# Tuning a minibinder against a Paenibacillus HEAT repeat protein

The target is a HEAT repeat domain-containing protein from Paenibacillus, and the sequence here may be just one domain of it. The binding site is mostly helical, with a hydrophobic stretch of leucine, valine and isoleucine beside polar, charged and aromatic residues.

Target sequence: MRYLATTDSVLLRNVIAITLADLGDSEAVLLLIELLRNPKTKGNRGTLLYALEFFDVSTHVVMLVDLLDDTFEASRHSYQLISNVQDKISEAQKDICRQMIRRKLTDHKNKHKRDFLLESLELFT

The starting design is an 85-residue minibinder that meets this site with its third and fourth helices.

Starting sequence: MSKDEITRVLEGVLRLADAGELNAVRFNRAMDFIYNNVTDPEDKELIRFLRAVWEKDPKMAVFLVLGAVKVYKYNRAMRELKNGQ

Predicted structure:
Amino acid sequence: MRYLATTDSVLLRNVIAITLADLGDSEAVLLLIELLRNPKTKGNRGTLLYALEFFDVSTHVVMLVDLLDDTFEASRHSYQLISNVQDKISEAQKDICRQMIRRKLTDHKNKHKRDFLLESLELFT
Amino acid sequence: MSKDEITRVLEGVLRLADAGELNAVRFNRAMDFIYNNVTDPEDKELIRFLRAVWEKDPKMAVFLVLGAVKVYKYNRAMRELKNGQ
């Protein structure tokens, strides 16, 4: 549903995303992923990630790892999504994801973010 | 009009739909009530969208009302978590 990708309203975007997820519309996954990659959604991604819980996101794990140091809401939803597909992640993808998390650890001094990133490494063992 | 009051009106629309008592007059009266009593442009835009969808597909509009209730409740829960942190 292309309108979801073009609205600037955070509220309306979230309402449409949740409704599409409830209806099981498989095209919603591609639109949600496009929105999550768009800088205009930064800081307002929690509901979009929550909507993805209704879908198999195993092919999008690298993007989900990139969100582990986003806001509180986004990071916790992203962790849950990765955990849900943990058994579907190839060894090559696990190596990539671990490298990404280690690079993020060099960038953050905040104890809470560092502890969460360290915990997130366990998803790829 | 608070976000909780908006949610309660929308839940009323869902109850009418479940009872088979929702029609255009009742739907639009609920939408007008919310629209005229909110100041947040995003709330107004949501109501305009719900009205527009109702004109073409009332069943889809009801699904969107349910989605809106879920989003308002999610936003309330996230505010409570942040305040509890």

All structures and changes in binding described here come from computation, with none measured in an experiment. Each trial mutates the best binder so far, called the parent, and is compared with it.

## What does arginine in place of Lys82 do?

Computed binding stays about level, so the parent is kept. Lys82, late in the binder's fourth helix, rests against the target's Glu73. Arginine turns that contact into a salt bridge, but since both side chains are positive, there may be little to gain.

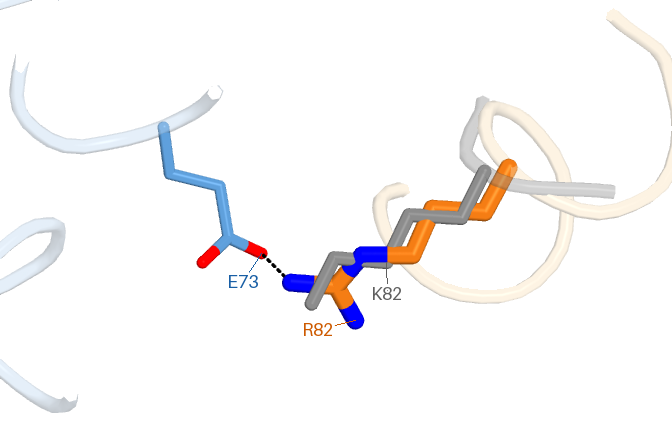
Arginine in place of Lys82 near target Glu73, with the old side chain gray, the new one orange and the target's residue blue. These views use one predicted model apiece and draw its polar contacts as dashes; the text follows the consensus of the predictions, so the two can differ.

## What comes of valine in place of Ile6, glutamine of Glu42, arginine of Phe63 and glycine of Asn83?

The modelled interface is no better or worse overall, and the parent stays. On the third helix, Gln42 keeps glutamate's hydrogen bonds to the backbone of target Val10 and Leu11. On the fourth, Arg63 lies against target Leu23 as phenylalanine does. Binder positions 6 and 83 have no lasting target contact before or after, while the binder's Tyr72 loses touch with target Leu11.

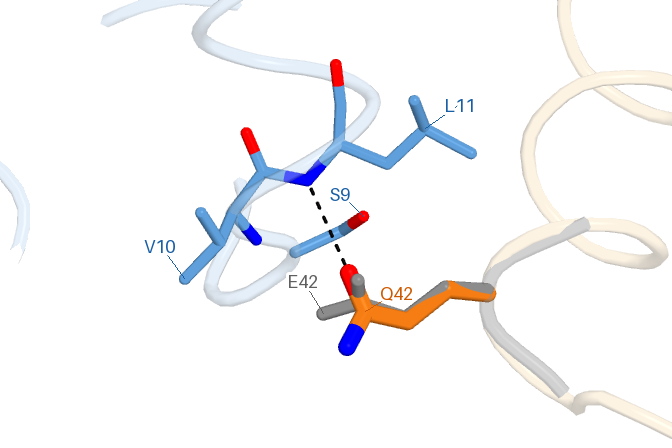
Glutamine in place of Glu42, beside target Ser9, Val10 and Leu11.

## How do threonine in place of Glu45 and histidine in place of Met78 fare?

They leave computed binding much as it is, and neither is kept. In the parent, Glu45 leans on target Leu12 and Met78 on target Glu73, whereas their replacements only graze these partners. The binder's Glu42 gains a hydrogen bond to target Ser9, which may offset the looser packing.

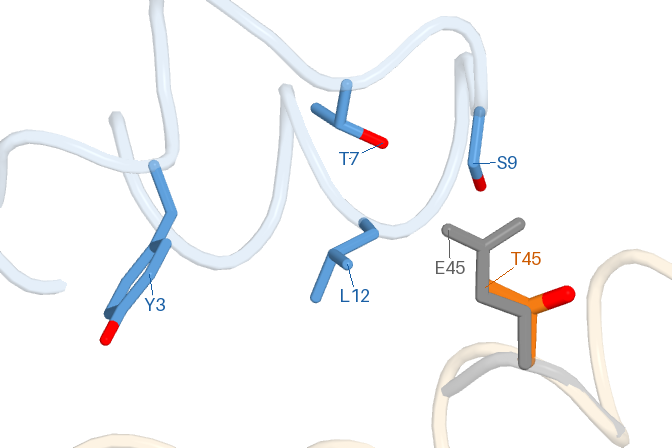
Threonine in place of Glu45, with target Tyr3, Thr7, Ser9 and Leu12.

## What happens with methionine in place of Leu46 and tryptophan in place of Gly67?

Computed binding goes down sharply, and the pair is dropped. The parent's Leu46, on the third helix, sits against target Leu11 and Val15, while its Gly67, on the fourth, skims target Val15, Ile18 and Thr19. The variant cannot be placed reliably on the target. Tryptophan may be too large for the gap, though this trial cannot separate the two mutations.

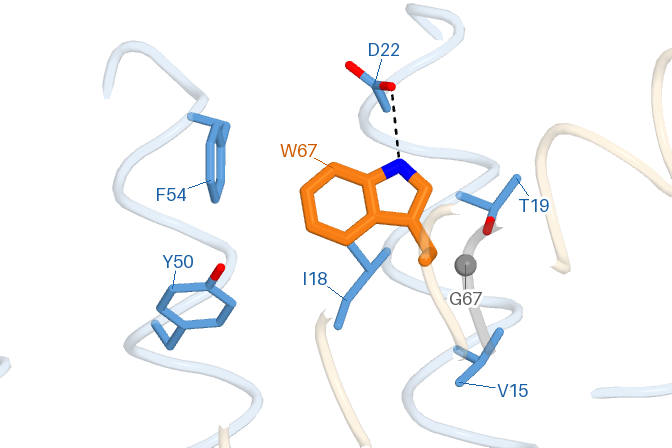
Tryptophan in place of Gly67, with target residues including Val15, Ile18 and Thr19.

## What about phenylalanine in place of Leu46, arginine of Leu64, lysine of Gly67 and aspartate of Gln85?

The modelled interface deteriorates badly, so the parent stands. Its Leu64 covers target Ile16 and Thr19, and its terminal Gln85 just brushes target Phe72. The new contacts are too uncertain to read, but long, charged side chains at binder positions 64 and 67 plausibly fit poorly against this close, largely hydrophobic surface.

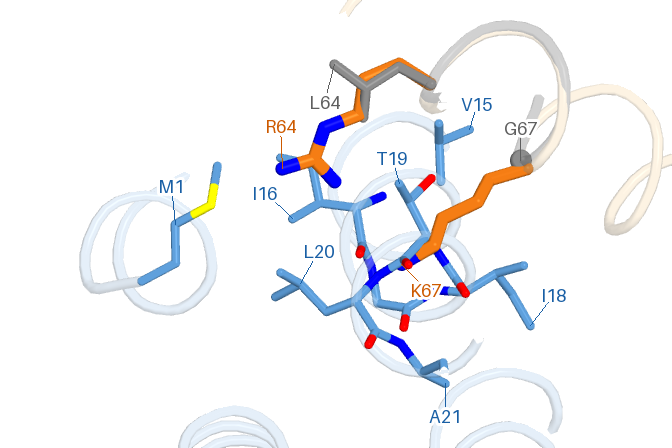
Lysine in place of Gly67 and arginine in place of Leu64, overlaid on the parent's pose near target Val15, Ile16, Ile18 and Thr19.

## What follows from arginine in place of Glu42, asparagine of Leu64, arginine of Ala68 and phenylalanine of Tyr72?

Computed binding goes far down, and none is carried forward. The parent's small Ala68 tucks against target Val15, and its Glu42 and Tyr72 both touch target Leu11. Arginine at position 68 could force the helices apart, but with four mutations and no trustworthy bound structure, that remains a guess.

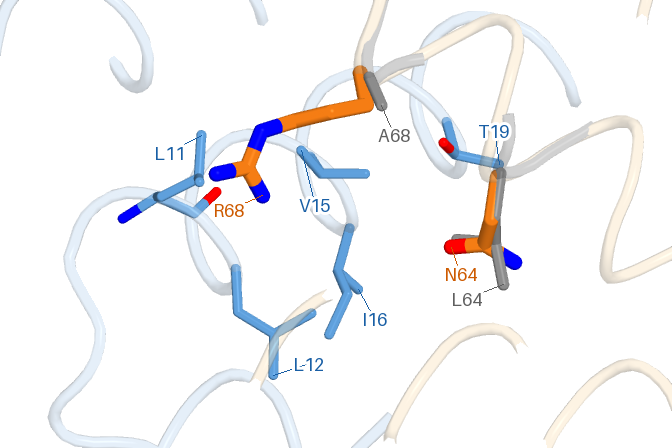
Asparagine in place of Leu64 and arginine in place of Ala68, overlaid on the parent's pose near target Leu11, Leu12, Val15, Ile16 and Thr19.

## How does the binder respond to arginine in place of Glu45, phenylalanine of Leu46, methionine of Leu64 and valine of Ala68?

Its modelled interface deteriorates severely, and the set is discarded. The original residues together cover target Leu11, Leu12, Val15, Ile16 and Thr19, while the variant finds no dependable arrangement. Three replacements are still hydrophobic, which hints that shape matters here too, although the charge reversal at position 45 could also contribute.

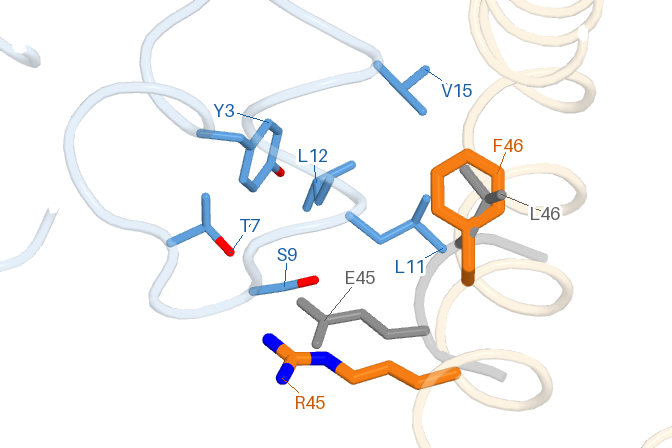
Phenylalanine in place of Leu46 and arginine in place of Glu45, with target residues including Leu11, Leu12 and Val15.

## What does phenylalanine in place of Gly67 do alone?

It sends computed binding steeply down, so glycine stays. With no side chain, Gly67 can lie close to target Val15, Ile18 and Thr19. The variant's placement is unreliable, but this single mutation supports the inference that an aromatic ring has no room there.

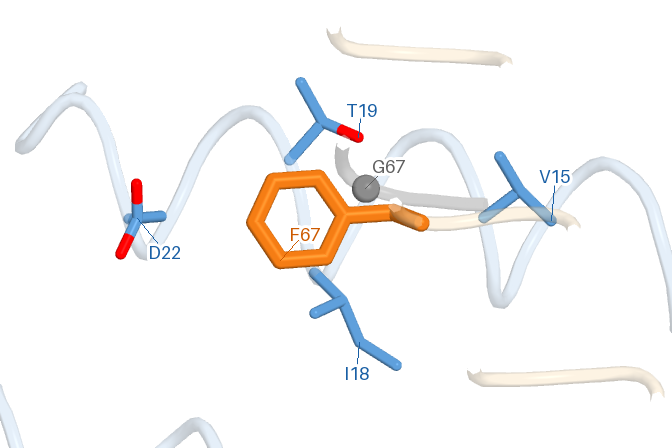
Phenylalanine in place of Gly67, with target Val15, Ile18, Thr19 and Asp22.

## What does glutamine in place of Glu42 do alone?

Computed binding holds steady, and the parent is retained. Both side chains touch target Leu11 and hydrogen-bond to the target backbone at Val10 and Leu11. These bonds apparently need a polar group but not a negative charge.

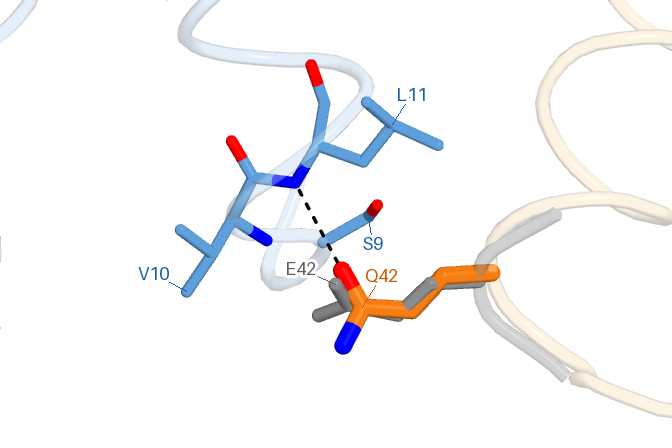
Glutamine in place of Glu42, next to target Ser9, Val10 and Leu11.

## How does arginine in place of Tyr74 fare?

The modelled interface improves, and this variant becomes the parent. Tyr74, on the fourth helix, touches target Thr47 and hydrogen-bonds to target His77. Arginine hydrogen-bonds to both, lies against target Tyr50 and forms a salt bridge with target Glu73. Its long reach and positive, hydrogen-donating tip seem well suited to this polar patch. Elsewhere, the binder's Glu42 gains a hydrogen bond to target Ser9.

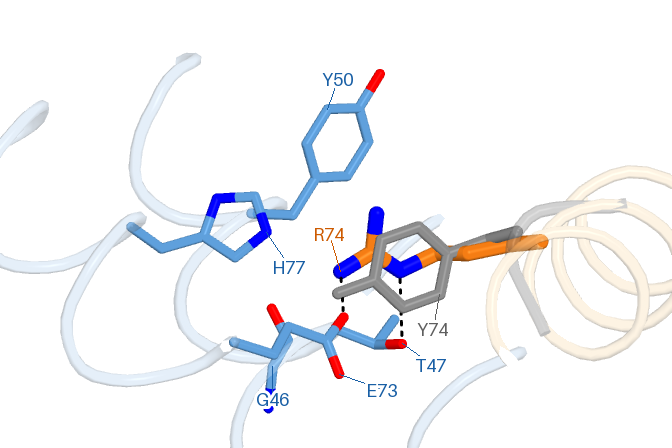
Arginine in place of Tyr74, among target Gly46, Thr47, Tyr50, Glu73 and His77.

## What comes of valine in place of Glu45, proline of Phe49, phenylalanine of Leu64 and glutamine of Gly67?

Computed binding goes down a long way, and the Arg74 parent remains. Its Phe49 lies on the target's hydrophobic stretch at Leu12 and Ile16. No credible complex emerges for the variant. Proline removes the ring and may distort the third helix, while the larger residues at 64 and 67 may crowd the target.

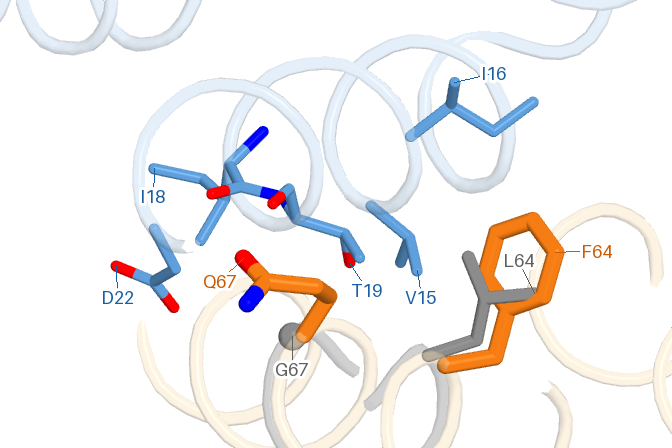
Phenylalanine in place of Leu64 and glutamine in place of Gly67, overlaid on the parent's pose near target Val15, Ile16, Ile18, Thr19 and Asp22.

## What happens with methionine in place of Leu66?

There is little change in computed binding, and leucine is kept. Leu66, on the fourth helix, makes only glancing contact with target Asp22, and methionine has no consistent partner. The position appears peripheral.

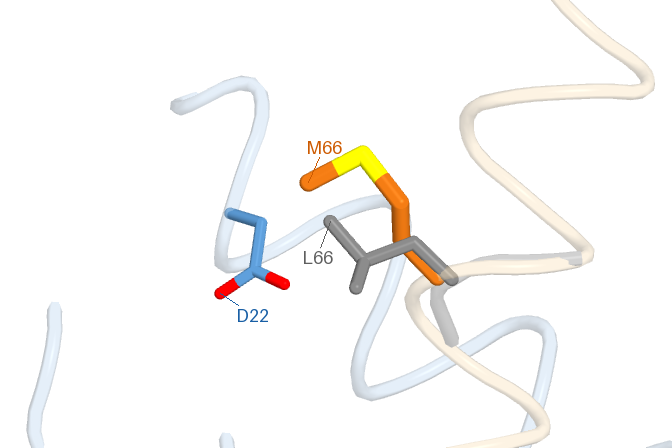
Methionine in place of Leu66, near target Asp22.

## What is the effect of isoleucine in place of Arg74?

The modelled interface deteriorates, so arginine stays. Isoleucine still meets target Tyr50, but it cannot make the hydrogen bonds to target Thr47 and His77 or the salt bridge to target Glu73. A new hydrogen bond from binder Glu45 to target Thr7 does not make up the difference. Arginine's value thus seems to lie largely in its polar tip.

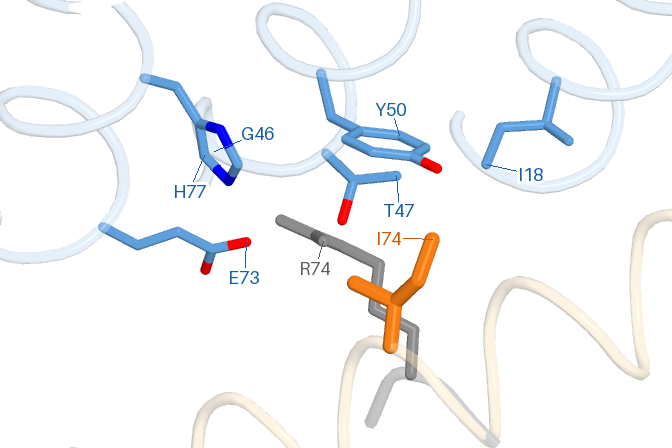
Isoleucine in place of Arg74, with target residues including Thr47, Tyr50, Glu73 and His77.

## What about arginine in place of Met60?

Computed binding hardly moves, and the parent is unchanged. Met60, early in the fourth helix, rests on target Leu23, whereas arginine makes no lasting contact. That bit of packing seems to contribute little.

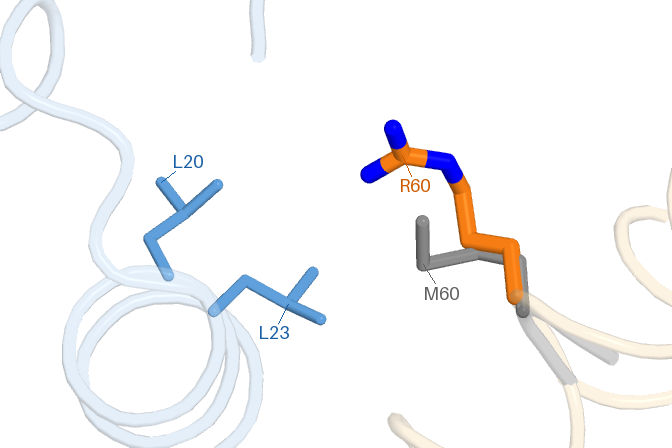
Arginine in place of Met60, near target Leu20 and Leu23.

## How do aspartate in place of Leu64 and glutamate in place of Val71 fare?

Computed binding goes up, and both mutations pass into the parent. Asp64 gives up leucine's contact with target Ile16 but stays against target Thr19 and hydrogen-bonds to it. The backbone of binder Phe63 gains a hydrogen bond to the same threonine.

Farther along the fourth helix, Val71 touches target Asn14, Val15 and Ile18. Glutamate loses the Ile18 contact but adds hydrogen bonds to target Asn14 and Thr47. Both mutations appear to satisfy polar groups bordering the hydrophobic stretch, though their separate contributions are unknown.

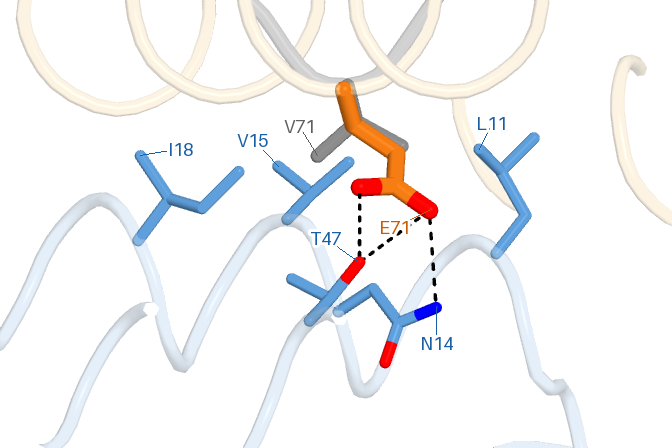
Glutamate in place of Val71, with target Leu11, Asn14, Val15, Ile18 and Thr47.

## What follows from glutamine in place of Glu42, methionine of Phe63, alanine of Gly67 and arginine of Asn75?

The modelled interface improves, and all four are carried forward. Ala67 nestles against target Val15, Ile18 and Thr19, which glycine only skims, and Arg75 reaches target Leu11, whereas asparagine has no steady partner. Met63 keeps the contact with target Leu23 but loses the backbone hydrogen bond to target Thr19. Gln42 hydrogen-bonds to the target's Leu11 backbone instead of its Ser9 and Val10.

Elsewhere, binder Arg74, Met78 and Lys82 gain packing against target Thr47, His77 and Phe72 respectively, while binder Asp64 and Glu71 lose some. Alanine's methyl group may fill a gap too small for a ring, but no single mutation can be credited.

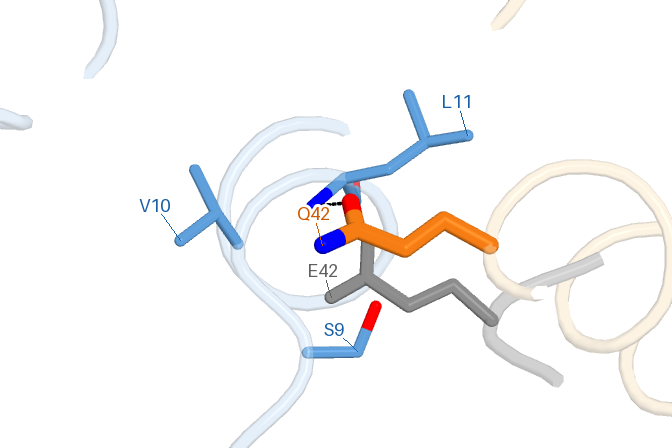
Glutamine in place of Glu42, alongside target Ser9, Val10 and Leu11.

## What do valine in place of Gln42 and leucine in place of Lys70 do?

They take computed binding down sharply, and neither is kept. Val42 still touches target Leu11, but its side chain cannot hydrogen-bond to the backbone. Lys70, on the fourth helix, lies along target Ile18 and forms a salt bridge with target Asp22, whereas leucine loses the bridge and scarcely reaches Ile18. Binder Gln85 also parts from target His112. Either lost polar interaction, or both, could explain the drop.

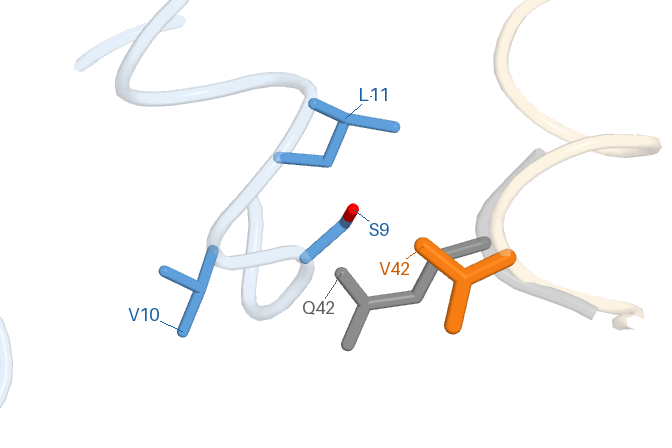
Valine in place of Gln42, beside target Ser9, Val10 and Leu11.

## The resulting design

The best design has glutamine in place of Glu42, methionine of Phe63, aspartate of Leu64, alanine of Gly67, glutamate of Val71, arginine of Tyr74 and arginine of Asn75. Its computed binding is far above the starting design's, and its interface is predicted with confidence.

Final sequence: MSKDEITRVLEGVLRLADAGELNAVRFNRAMDFIYNNVTDPQDKELIRFLRAVWEKDPKMAVMDVLAAVKEYKRRRAMRELKNGQ

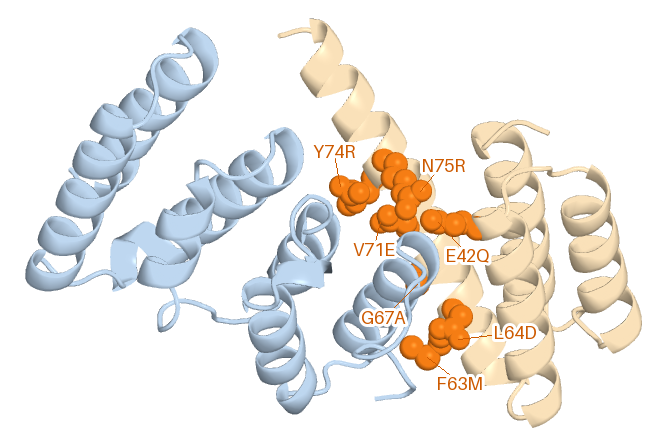
The whole final complex, with the target pale blue, the binder pale orange and side chains that differ from the start as orange spheres.

## What this target wants from a binder

The predictions favor a close fit over the target's hydrophobic stretch. Binder Leu46 and Phe49 cover target Leu11, Leu12, Val15 and Ile16, while small alanines at binder positions 67 and 68 sit against target Val15.

Around that core, they favor polar side chains with specific partners. The clearest case is binder Arg74, which engages target Thr47, Tyr50, Glu73 and His77. Binder Asp64 and Glu71 are favored as a pair, the first bonding to target Thr19 and the second to target Asn14 and Thr47. Glutamate or glutamine at position 42 bonds to the target backbone, and lysine at 70 pairs with target Asp22. Binder positions 60, 66 and 82 tolerate the replacements tried.

The predictions argue against an aromatic ring at binder position 67, isoleucine at 74, and making 42 and 70 hydrophobic together. Less certainly, because these appear only in combinations, they also disfavor other long side chains at 67, extra bulk at 46 or 68, and proline at 49.